The surface this nanobody covers on bacterial acyl carrier protein is mostly helical, with exposed hydrophobic side chains bordered by charged residues and short loops. Every structure and binding effect described here is computed, not measured.

The target sequence is: MQRNEIIDGVKQCLLECVRTEADKITLKSKIIDDLGADSLDLLDIIFTLERKFKIKIKQGEIIKMAQEGIPAEDFQQNDRLMPKGVERLKEVLSEVDVDEIKEGMSTAKIPYLFNVETFVKIVERNLAKKS

The starting nanobody is: QVQLQESGGGLVQAGGSLRLSCAASAAIFRRYDMGWYRQAPGKERAAAAAANLSGRTVAADSVKGRFTISRDNAKNTVYLQMNSLKPEDTAVYYCAAGGFGLLEPDYWGQGTQVTVSS

Computed backbone of the complex, before any changes:
């Protein structure tokens, strides 16, 4: 499946799940702050993507990828990102501007980093696992 | 100290119904969205249904129309009504709580086994 097809499918899923307009959906649009998604909308988006693309998306996939291969205390301490955690999260969320991912940032704020391209990449990774 | 406690699991024939209950502490119940996750044998745990504080709900396609999540504010309890059960619904069901669509829930119950025989 080509990337343009994945982008179009993700945009369609976002329009189904979030009260927003098609012209507000760009690859850089923040799912929460720009498109107005609430806490349940994020889960609904995951369900809708799984149906659309016939994939399984693991909850916490992004955090688990960022933690792979390092001790848990090097990723976060007391719900705050440690320097190594910041480095790994920047690698996993390469679509997010690097100045948005800061040492000491609360891990509860990580979903606020997610943009439309974040979900395109989730779909791409999970389609690749099927092959 | 148990913050989320599931009950109501068991063995049921295909086509049958069960209602799961999750008793939550008042502190968790009043603060967080609540959901039900399930883990089938050999699979990763996955979200089945969730409800936010206002009572809006979402459900995975595999259970939509068959499973209904609800909240009882007087009892600090979340229910999962499971109808038209299928053998593929066999799993350990977990109550979970978190405040952001539950990409990674903050609290988990111990789980309750649901087994659906053909």
């Amino acid at each position: 499946m080509q990337r343009n097809e994945i982008i179009d499918g993700v945009k369609q899923c976002l329009l189904e799940c979030v009260r927003t307009e098609a012209d507000k959906i760009t690859l850089k649009s923040k799912i929460i702050d720009d498109l107005g998604a609430d806490s349940l909308d994020l889960l609904d988006i995951i369900f809708t993507l799984e149906r659309k693309f016939k994939i399984k998306i693991k909850q916490g996939e992004i955090i688990k990828m960022a933690q792979e291969g390092i001790p848990a205390e090097d990723f976060q301490q007391n719900d705050r990102l440690m320097p190594k955690g910041v480095e790994r999260l920047k690698e996993v969320l390469s679509e997010v501007d690097v100045d948005e991912i800061k040492e000491g940032m609360s891990t509860a704020k990580i979903p606020y980093l997610f943009n439309v391209e974040t979900f395109v990449k989730i779909v791409e990774r999970n389609l690749a696992k099927k092959s | 100290q148990v913050q989320l406690q599931e009950s109501g699991g068991g063995l049921v024939q295909a086509g049958g119904s069960l209602r799961l209950s999750c008793a939550a502490s008042a502190a968790i119940f009043r603060r967080y969205d609540m959901g039900w996750y399930r883990q089938a044998p050999g699979k990763e745990r996955a979200a089945a249904a969730a409800a936010n504080l206002s009572g809006r709900t979402v459900a995975a396609d595999s259970v939509k129309g068959r499973f209904t999540i609800s909240r009882d504010n007087a009892k600090n309890t979340v229910y999962l009504q499971m109808n038209s059960l299928k053998p593929e619904d066999t799993a350990v069901y977990y109550c979970a709580a978190g405040g952001f669509g539950l990409l990674e829930p903050d609290y988990w119950g111990q789980g309750t086994q649901v087994t659906v025989s053909s």

Residues are numbered sequentially along each chain, not by an antibody scheme. At the start, the binder's CDR2 loop covers the target's Leu40, and its Arg56 forms salt bridges with the target's Asp38 and Asp41. The framework lies over the target's Leu43 and Phe47, while CDR3 reaches Pro111. Below, substituted residues are always the binder's, and the residues they contact are the target's.

The first trial changes aspartate 33 to arginine in CDR1 and glycine 101 to asparagine in CDR3. Asp33 hydrogen-bonds to Ser39 and rests against Leu40, while Gly101 grazes Ser39 and Leu43. Here the pair sharply lowers predicted binding. The variant cannot be placed reliably on the target. A long, positive arginine may be unable to replace the aspartate's hydrogen bond, but the two effects cannot be separated.

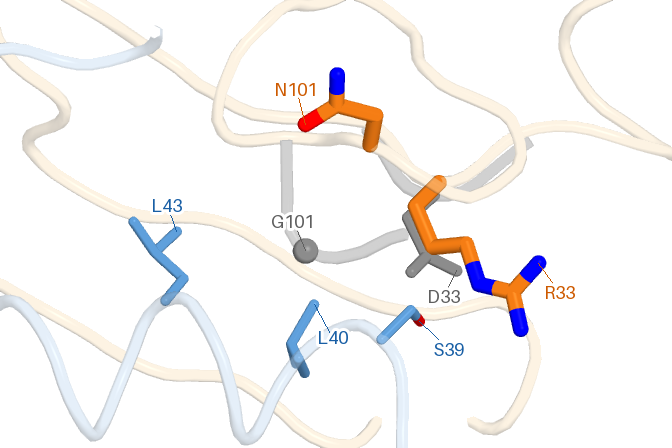
Aspartate 33 to arginine and glycine 101 to asparagine, overlaid on the earlier pose near Ser39, Leu40 and Leu43, with old side chains gray, new ones orange and target residues blue. Only one of the repeated predictions is pictured each time, with dashes for its possible hydrogen bonds; the text goes by what most predictions agree on, which may be fewer bonds.

Next, CDR2 takes asparagine 52 to leucine and alanine 59 to valine. Asn52 sits against Leu40, and Ala59 just reaches Phe47. In silico, these substitutions should greatly lower affinity. Again no dependable binding position emerges, so there are no contacts to explain the loss.

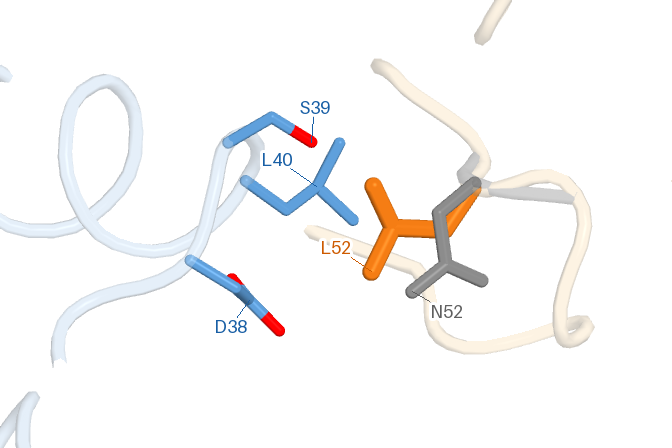
Asparagine 52 to leucine, overlaid on the earlier pose near Asp38, Ser39 and Leu40.

The third trial combines arginine 56 to serine with glycine 99 to leucine and glutamate 104 to valine, both in CDR3. Arg56 has its salt bridges and touches Leu40, Gly99 skims Ser39, and Glu104 has no stable partner. Predicted binding falls far behind that of the best design so far. Leu99 meets Ala108 and Val104 meets Ile63, but the binder's Leu103 leaves Pro111, and serine cannot form the salt bridges. Their loss plausibly outweighs the new hydrophobic contacts.

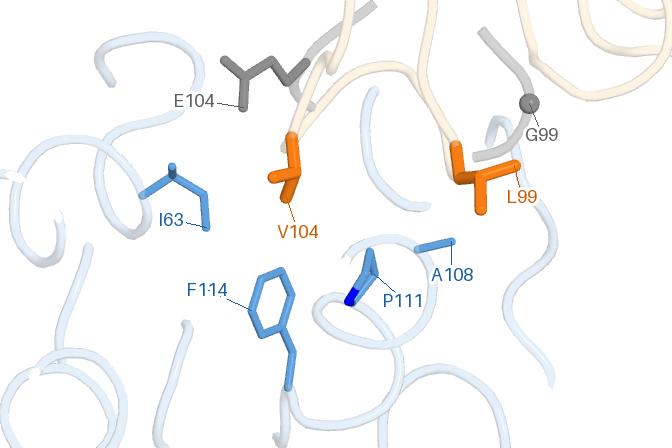
Glycine 99 to leucine and glutamate 104 to valine, with Ile63, Ala108, Pro111 and Phe114.

Another trial changes alanine 51 to phenylalanine in CDR2, arginine 56 to leucine and glycine 101 to leucine. Ala51 brushes Leu40, Arg56 pairs with the two aspartates, and Gly101 lies lightly by Ser39 and Leu43. With these, the modelled binder holds the target much less firmly. All three new side chains make only glancing contact, although neighboring CDR3 residues find Ile32, Leu42 and Tyr112. The missing salt bridges are again a suspect.

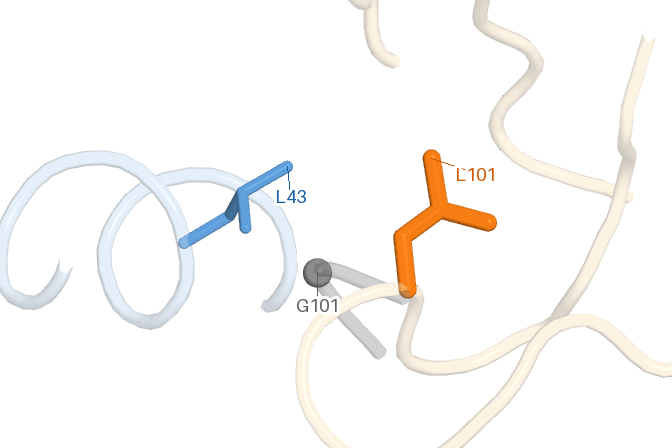
Glycine 101 to leucine beside Leu43, with the old binder overlaid on the new pose.

Now come alanine 59 to phenylalanine, at the edge of Phe47, and phenylalanine 100 to histidine with leucine 103 to asparagine, replacing two CDR3 residues that lie against Pro111. The computed verdict is unfavorable. Phe59 gains no real contact, His100 moves to Ala108, and Asn103 only skims Leu43, Gln59 and Gly60. The binder's Lys43 also nears the target's like-charged Lys56. Making CDR3 more polar probably costs hydrophobic contact.

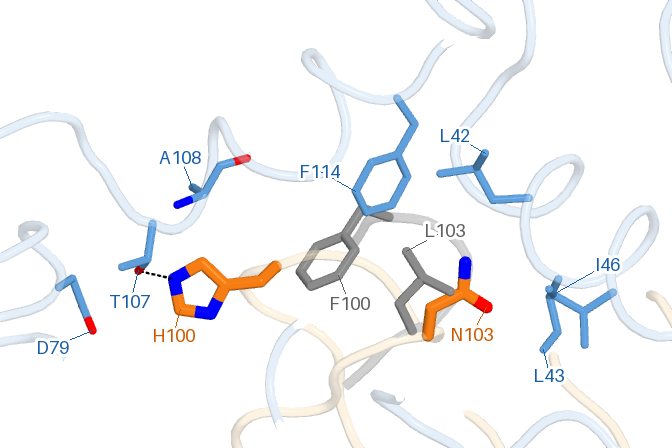
Phenylalanine 100 to histidine and leucine 103 to asparagine, with target residues including Leu42, Leu43, Ala108 and Phe114.

The sixth trial pairs glycine 101 to valine, near Ser39 and Leu43, with leucine 103 to glycine, at Pro111. As a result, predicted affinity is lost. Val101 reaches Leu42 and the binder's Leu102 takes over Pro111, but Gly103 merely brushes Gly60. The rearranged loop may not make up for the missing leucine side chain.

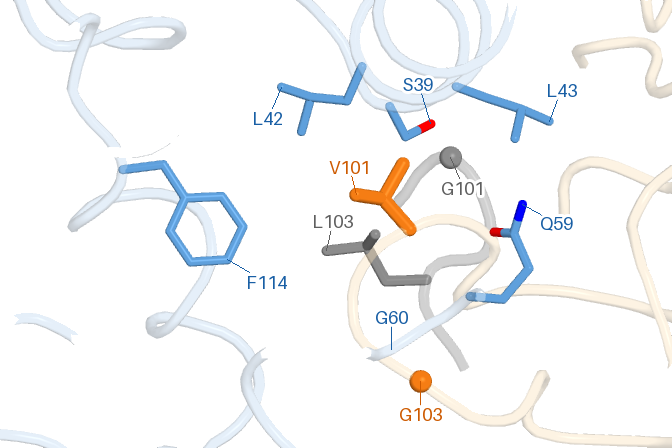
Glycine 101 to valine and leucine 103 to glycine near Leu42, Leu43 and Gly60, with the old binder overlaid on the new pose.

Still on the starting design, the next trial makes asparagine 52 to aspartate, glycine 101 to asparagine and glutamate 104 to aspartate. Asn52 rests on Leu40, Gly101 has only faint contacts, and Glu104 has no lasting ones. Here the combination raises predicted binding, and it becomes the best design so far.

Asn101 settles against Pro111, and Asp104 against Gly60 and Ile63. The binder's Leu103 trades Pro111 for Leu42 and Leu43, and its Phe100 gains Tyr112. Asp52 keeps Leu40, though it sits near the like-charged Asp38. A better-seated CDR3 is the likely benefit, but no one substitution can take the credit. Since Asn101 is acceptable here, Arg33 looks the likelier problem in the first trial.

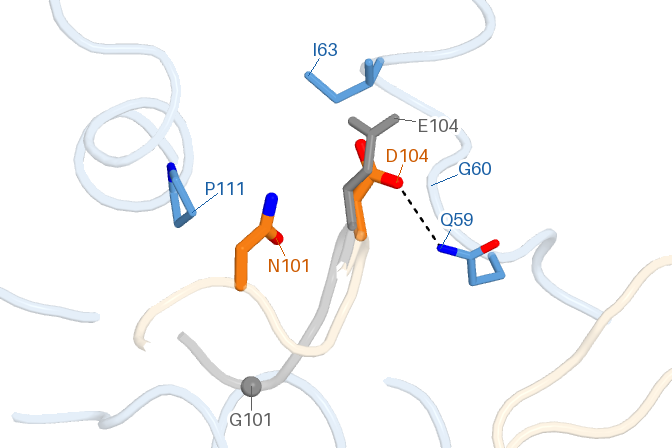
Glycine 101 to asparagine and glutamate 104 to aspartate with Gln59, Gly60, Ile63 and Pro111, the old binder overlaid on the new pose.

On this new background comes threonine 57 to isoleucine, at a CDR2 position that grazes Leu40. In silico, it should not appreciably alter affinity, and it is not kept. Isoleucine grazes Leu40 too, suggesting a peripheral position. The binder's Asn101 slips off Pro111 without evident cost.

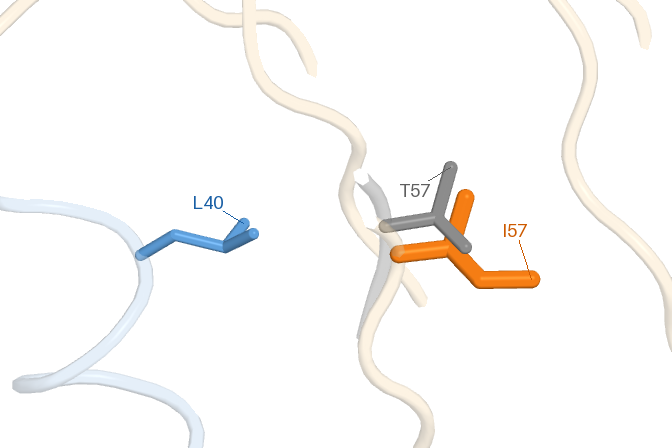
Threonine 57 to isoleucine beside Leu40.

The ninth trial is phenylalanine 100 to isoleucine, replacing a ring that leans on Tyr112. Predicted binding surpasses that of the best design so far, and the substitution is carried forward. Ile100 keeps Tyr112 and adds Ile32, Asp38, Ser39 and Pro111, while the binder's Leu102 gains Leu43. The compact side chain, branched close to the backbone, seems to fit this hollow better than a flat ring.

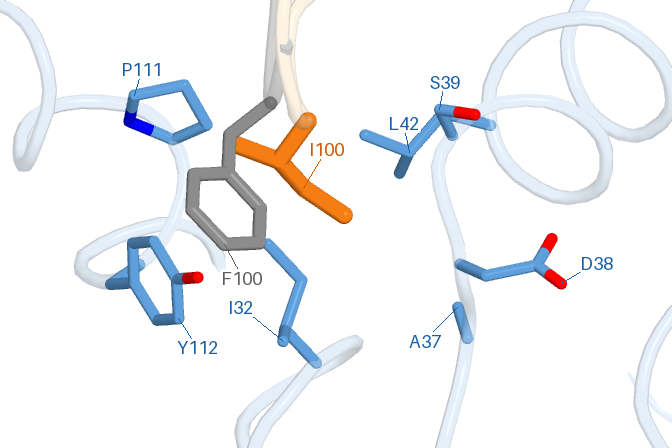
Phenylalanine 100 to isoleucine among Ile32, Asp38, Ser39, Pro111 and Tyr112.

Next are alanine 51 to lysine, at the fringe of Leu40, and leucine 103 to glutamine. Leu103 now lies against Leu42, Leu43 and Ile46, and its backbone hydrogen-bonds to that of Gly60. With this pair, the binder is expected to hold the target far less firmly. Gln103 keeps the backbone bond and Ile46 but loses both leucines, and Lys51 finds no new partner. A polar amide probably suits this oily patch poorly, though the lysine may share the blame.

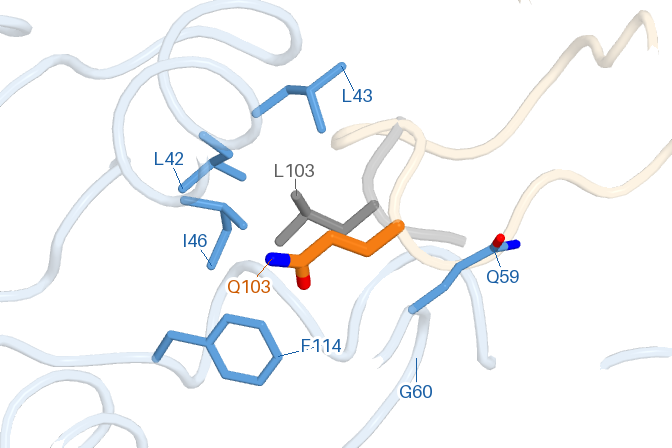
Leucine 103 to glutamine near Leu42, Leu43, Ile46 and Gly60.

Then leucine 102 to methionine alters a CDR3 residue resting on Ser39 and Leu43. The computed verdict is neutral, so leucine stays. Methionine keeps both contacts, as might be expected of a flexible hydrophobic side chain of similar size. New framework contacts with the target's Gln59 bring no clear benefit.

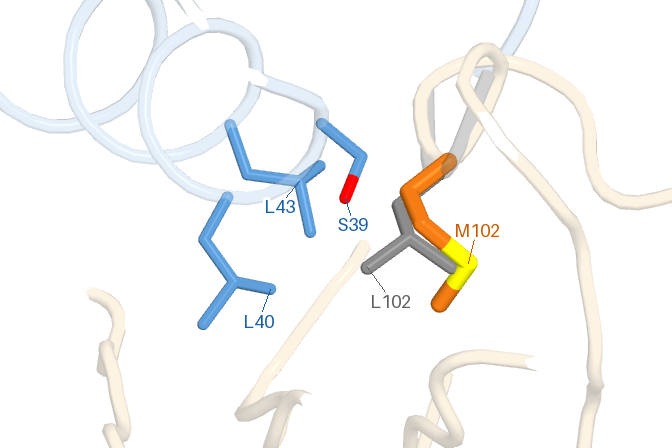
Leucine 102 to methionine with Ser39, Leu40 and Leu43.

The twelfth trial combines threonine 57 to phenylalanine, isoleucine 100 to leucine and aspartate 104 to threonine. Thr57 skims Leu40, Ile100 fills the hollow by Tyr112, and Asp104 touches Gly60. Predicted affinity is neither gained nor lost, and none is kept. Leu100 moves to Ala108 and Lys109, while Phe57 and Thr104 make only light contact. The binder's Asp33 loses its hydrogen bond, but its Glu44 gains a salt bridge to the target's Lys58, and new hydrogen bonds reach Gln59 and Ala108. These changes may cancel out.

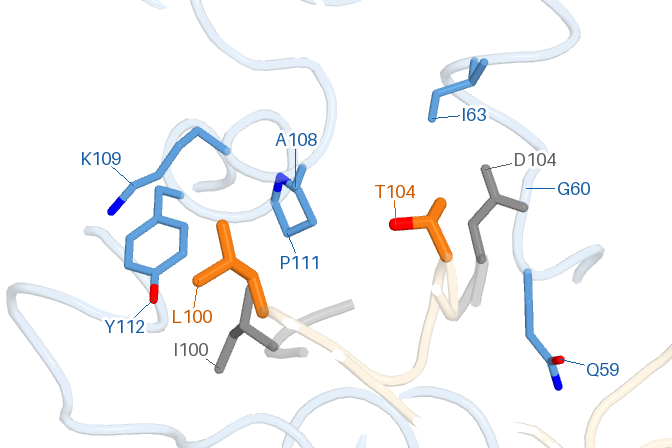
Isoleucine 100 to leucine and aspartate 104 to threonine, with target residues including Gly60, Ile63, Ala108, Lys109 and Tyr112.

Now come arginine 31 to serine in CDR1 and aspartate 106 to serine in CDR3, where neither original residue has a stable target contact. Here the pair raises predicted binding, and both are carried forward. Ser31 stays clear of the target and Ser106 only brushes Ala108, so the contacts do not explain the gain.

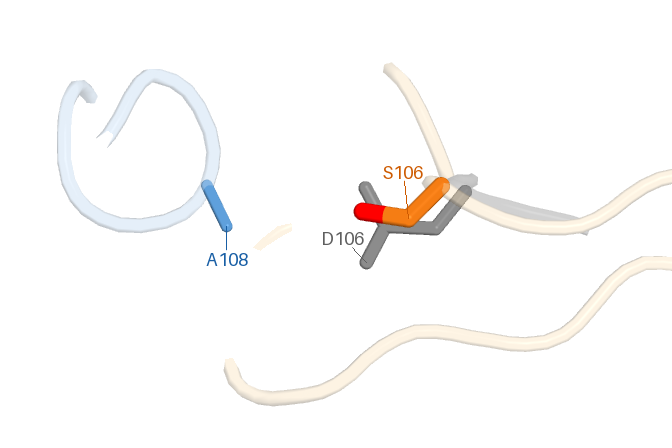
Aspartate 106 to serine near Ala108.

The following trial is leucine 102 to tyrosine, at the contact with Ser39 and Leu43. In silico, this should lower affinity substantially. Tyr102 finds no steady partner and the whole binder shifts, pulling its Ile100 off Ile32 and breaking framework bonds to the target's Gln59 and Lys64. A rigid ring is probably too bulky for a space that accepts leucine or methionine.

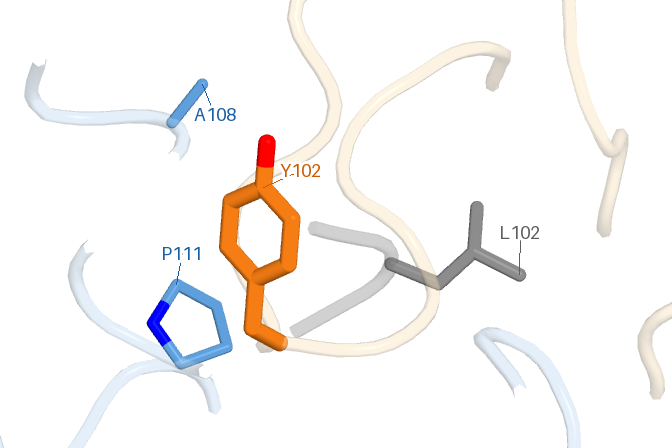
Leucine 102 to tyrosine with Ala108 and Pro111, the old binder overlaid on the new pose.

Glycine 99 to histidine adds a side chain where the loop just skims Ser39. Predicted binding trails that of the best design so far. His99 makes no lasting contact, and its neighbor Ile100 loses Asp38. Glycine may permit a loop shape that larger residues disturb, which would also fit the earlier result with leucine.

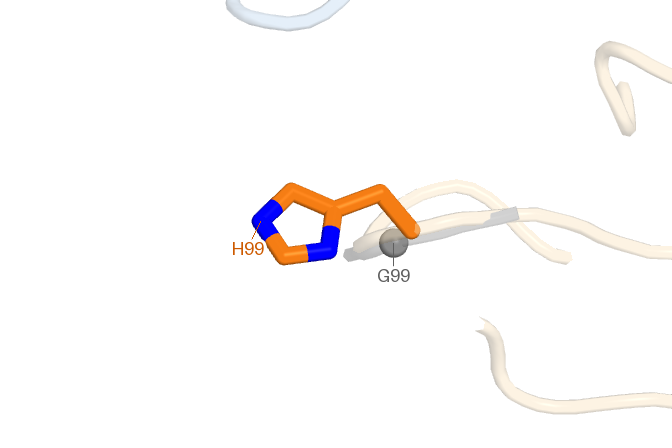
Glycine 99 to histidine, with no target residue close enough to be drawn.

The sixteenth trial joins asparagine 101 to valine with leucine 103 to phenylalanine. Asn101 touches Pro111, and Leu103 has Leu42, Leu43 and the backbone bond to Gly60. With both, the modelled binder holds the target much less firmly. Val101 only grazes Ser39, while Phe103 swings toward Ile63, Ile110, Pro111 and Phe114. The binder's Ile100 and Leu102 also lose contacts, suggesting that the loop is unseated.

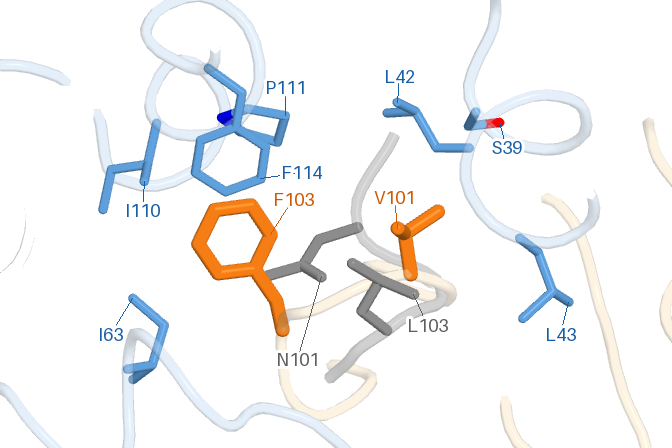
Asparagine 101 to valine and leucine 103 to phenylalanine near Ser39, Ile63, Pro111 and Phe114, with the old binder overlaid on the new pose.

Aspartate 33 to glutamine changes the residue that hydrogen-bonds to Ser39. The computed verdict is strongly unfavorable. Gln33 loses that bond, and the binder's Ala47 leaves Leu43. Taken with the arginine variant, this suggests that a short carboxylate serves the serine better than a longer side chain does.

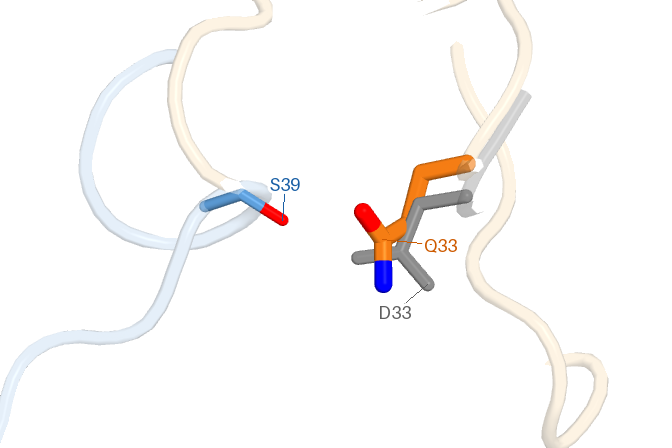
Aspartate 33 to glutamine beside Ser39.

Leucine 103 to phenylalanine is then tried alone, again replacing the residue that engages Leu42, Leu43 and Gly60. As a result, predicted affinity is lost, though less than when Val101 accompanies it. The ring keeps Leu43 and reaches Ile46, Ile57, Lys58 and Gln59, with a backbone hydrogen bond to the last. However, it gives up Leu42 and the Gly60 bond, and the binder's Leu102 leaves Leu43. Fit appears to matter more here than hydrophobic bulk.

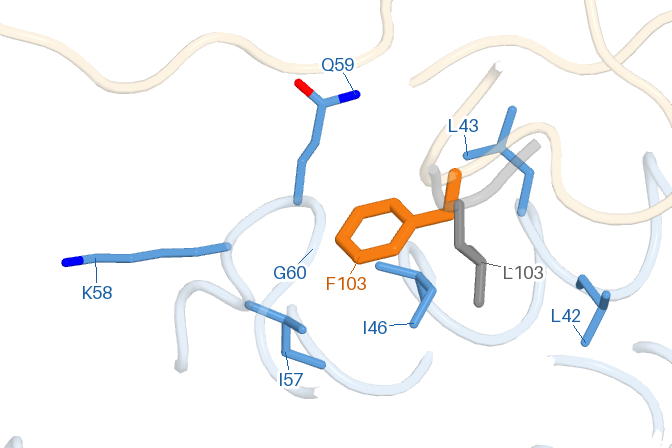
Leucine 103 to phenylalanine among Leu42, Leu43, Ile46, Ile57, Lys58, Gln59 and Gly60.

The best design overall comes from the thirteenth trial and carries Ser31, Asp52, Ile100, Asn101, Asp104 and Ser106. It is predicted to bind far better than the starting nanobody, with a confidently modelled interface.

Its sequence is: QVQLQESGGGLVQAGGSLRLSCAASAAIFRSYDMGWYRQAPGKERAAAAAADLSGRTVAADSVKGRFTISRDNAKNTVYLQMNSLKPEDTAVYYCAAGGINLLDPSYWGQGTQVTVSS

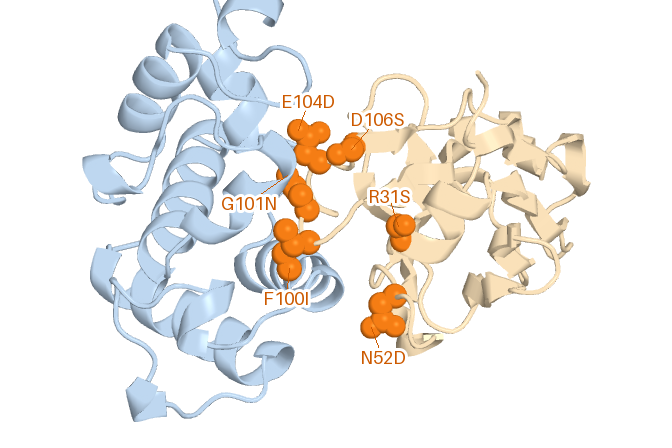
The final complex, with the target pale blue, the binder pale orange and the side chains that differ from the start as orange spheres.

Against this target, the predictions favor a CDR3 with closely fitting aliphatic side chains: isoleucine at 100 for the hollow by Ile32 and Tyr112, leucine or methionine at 102 for Ser39 and Leu43, and leucine at 103 for Leu42 and Leu43. They also favor glycine at 99. Asparagine at 101 and aspartate at 104 suit Pro111 and the Gln59 to Ile63 stretch, although their benefit appears only in combination.

Outside CDR3, the predictions favor keeping the binder's Asp33 for its hydrogen bond to Ser39, and probably its Arg56 for the acidic Asp38 and Asp41. Through these gains, CDR2 keeps covering the target's Leu40, and the framework stays over Phe47, with Asp61 paired to the target's Arg51. Position 57 appears tolerant. The changes to avoid, as modelled, are aromatic rings at 102 or 103, polar residues or glycine at 103, bulk at 99, and longer side chains at 33.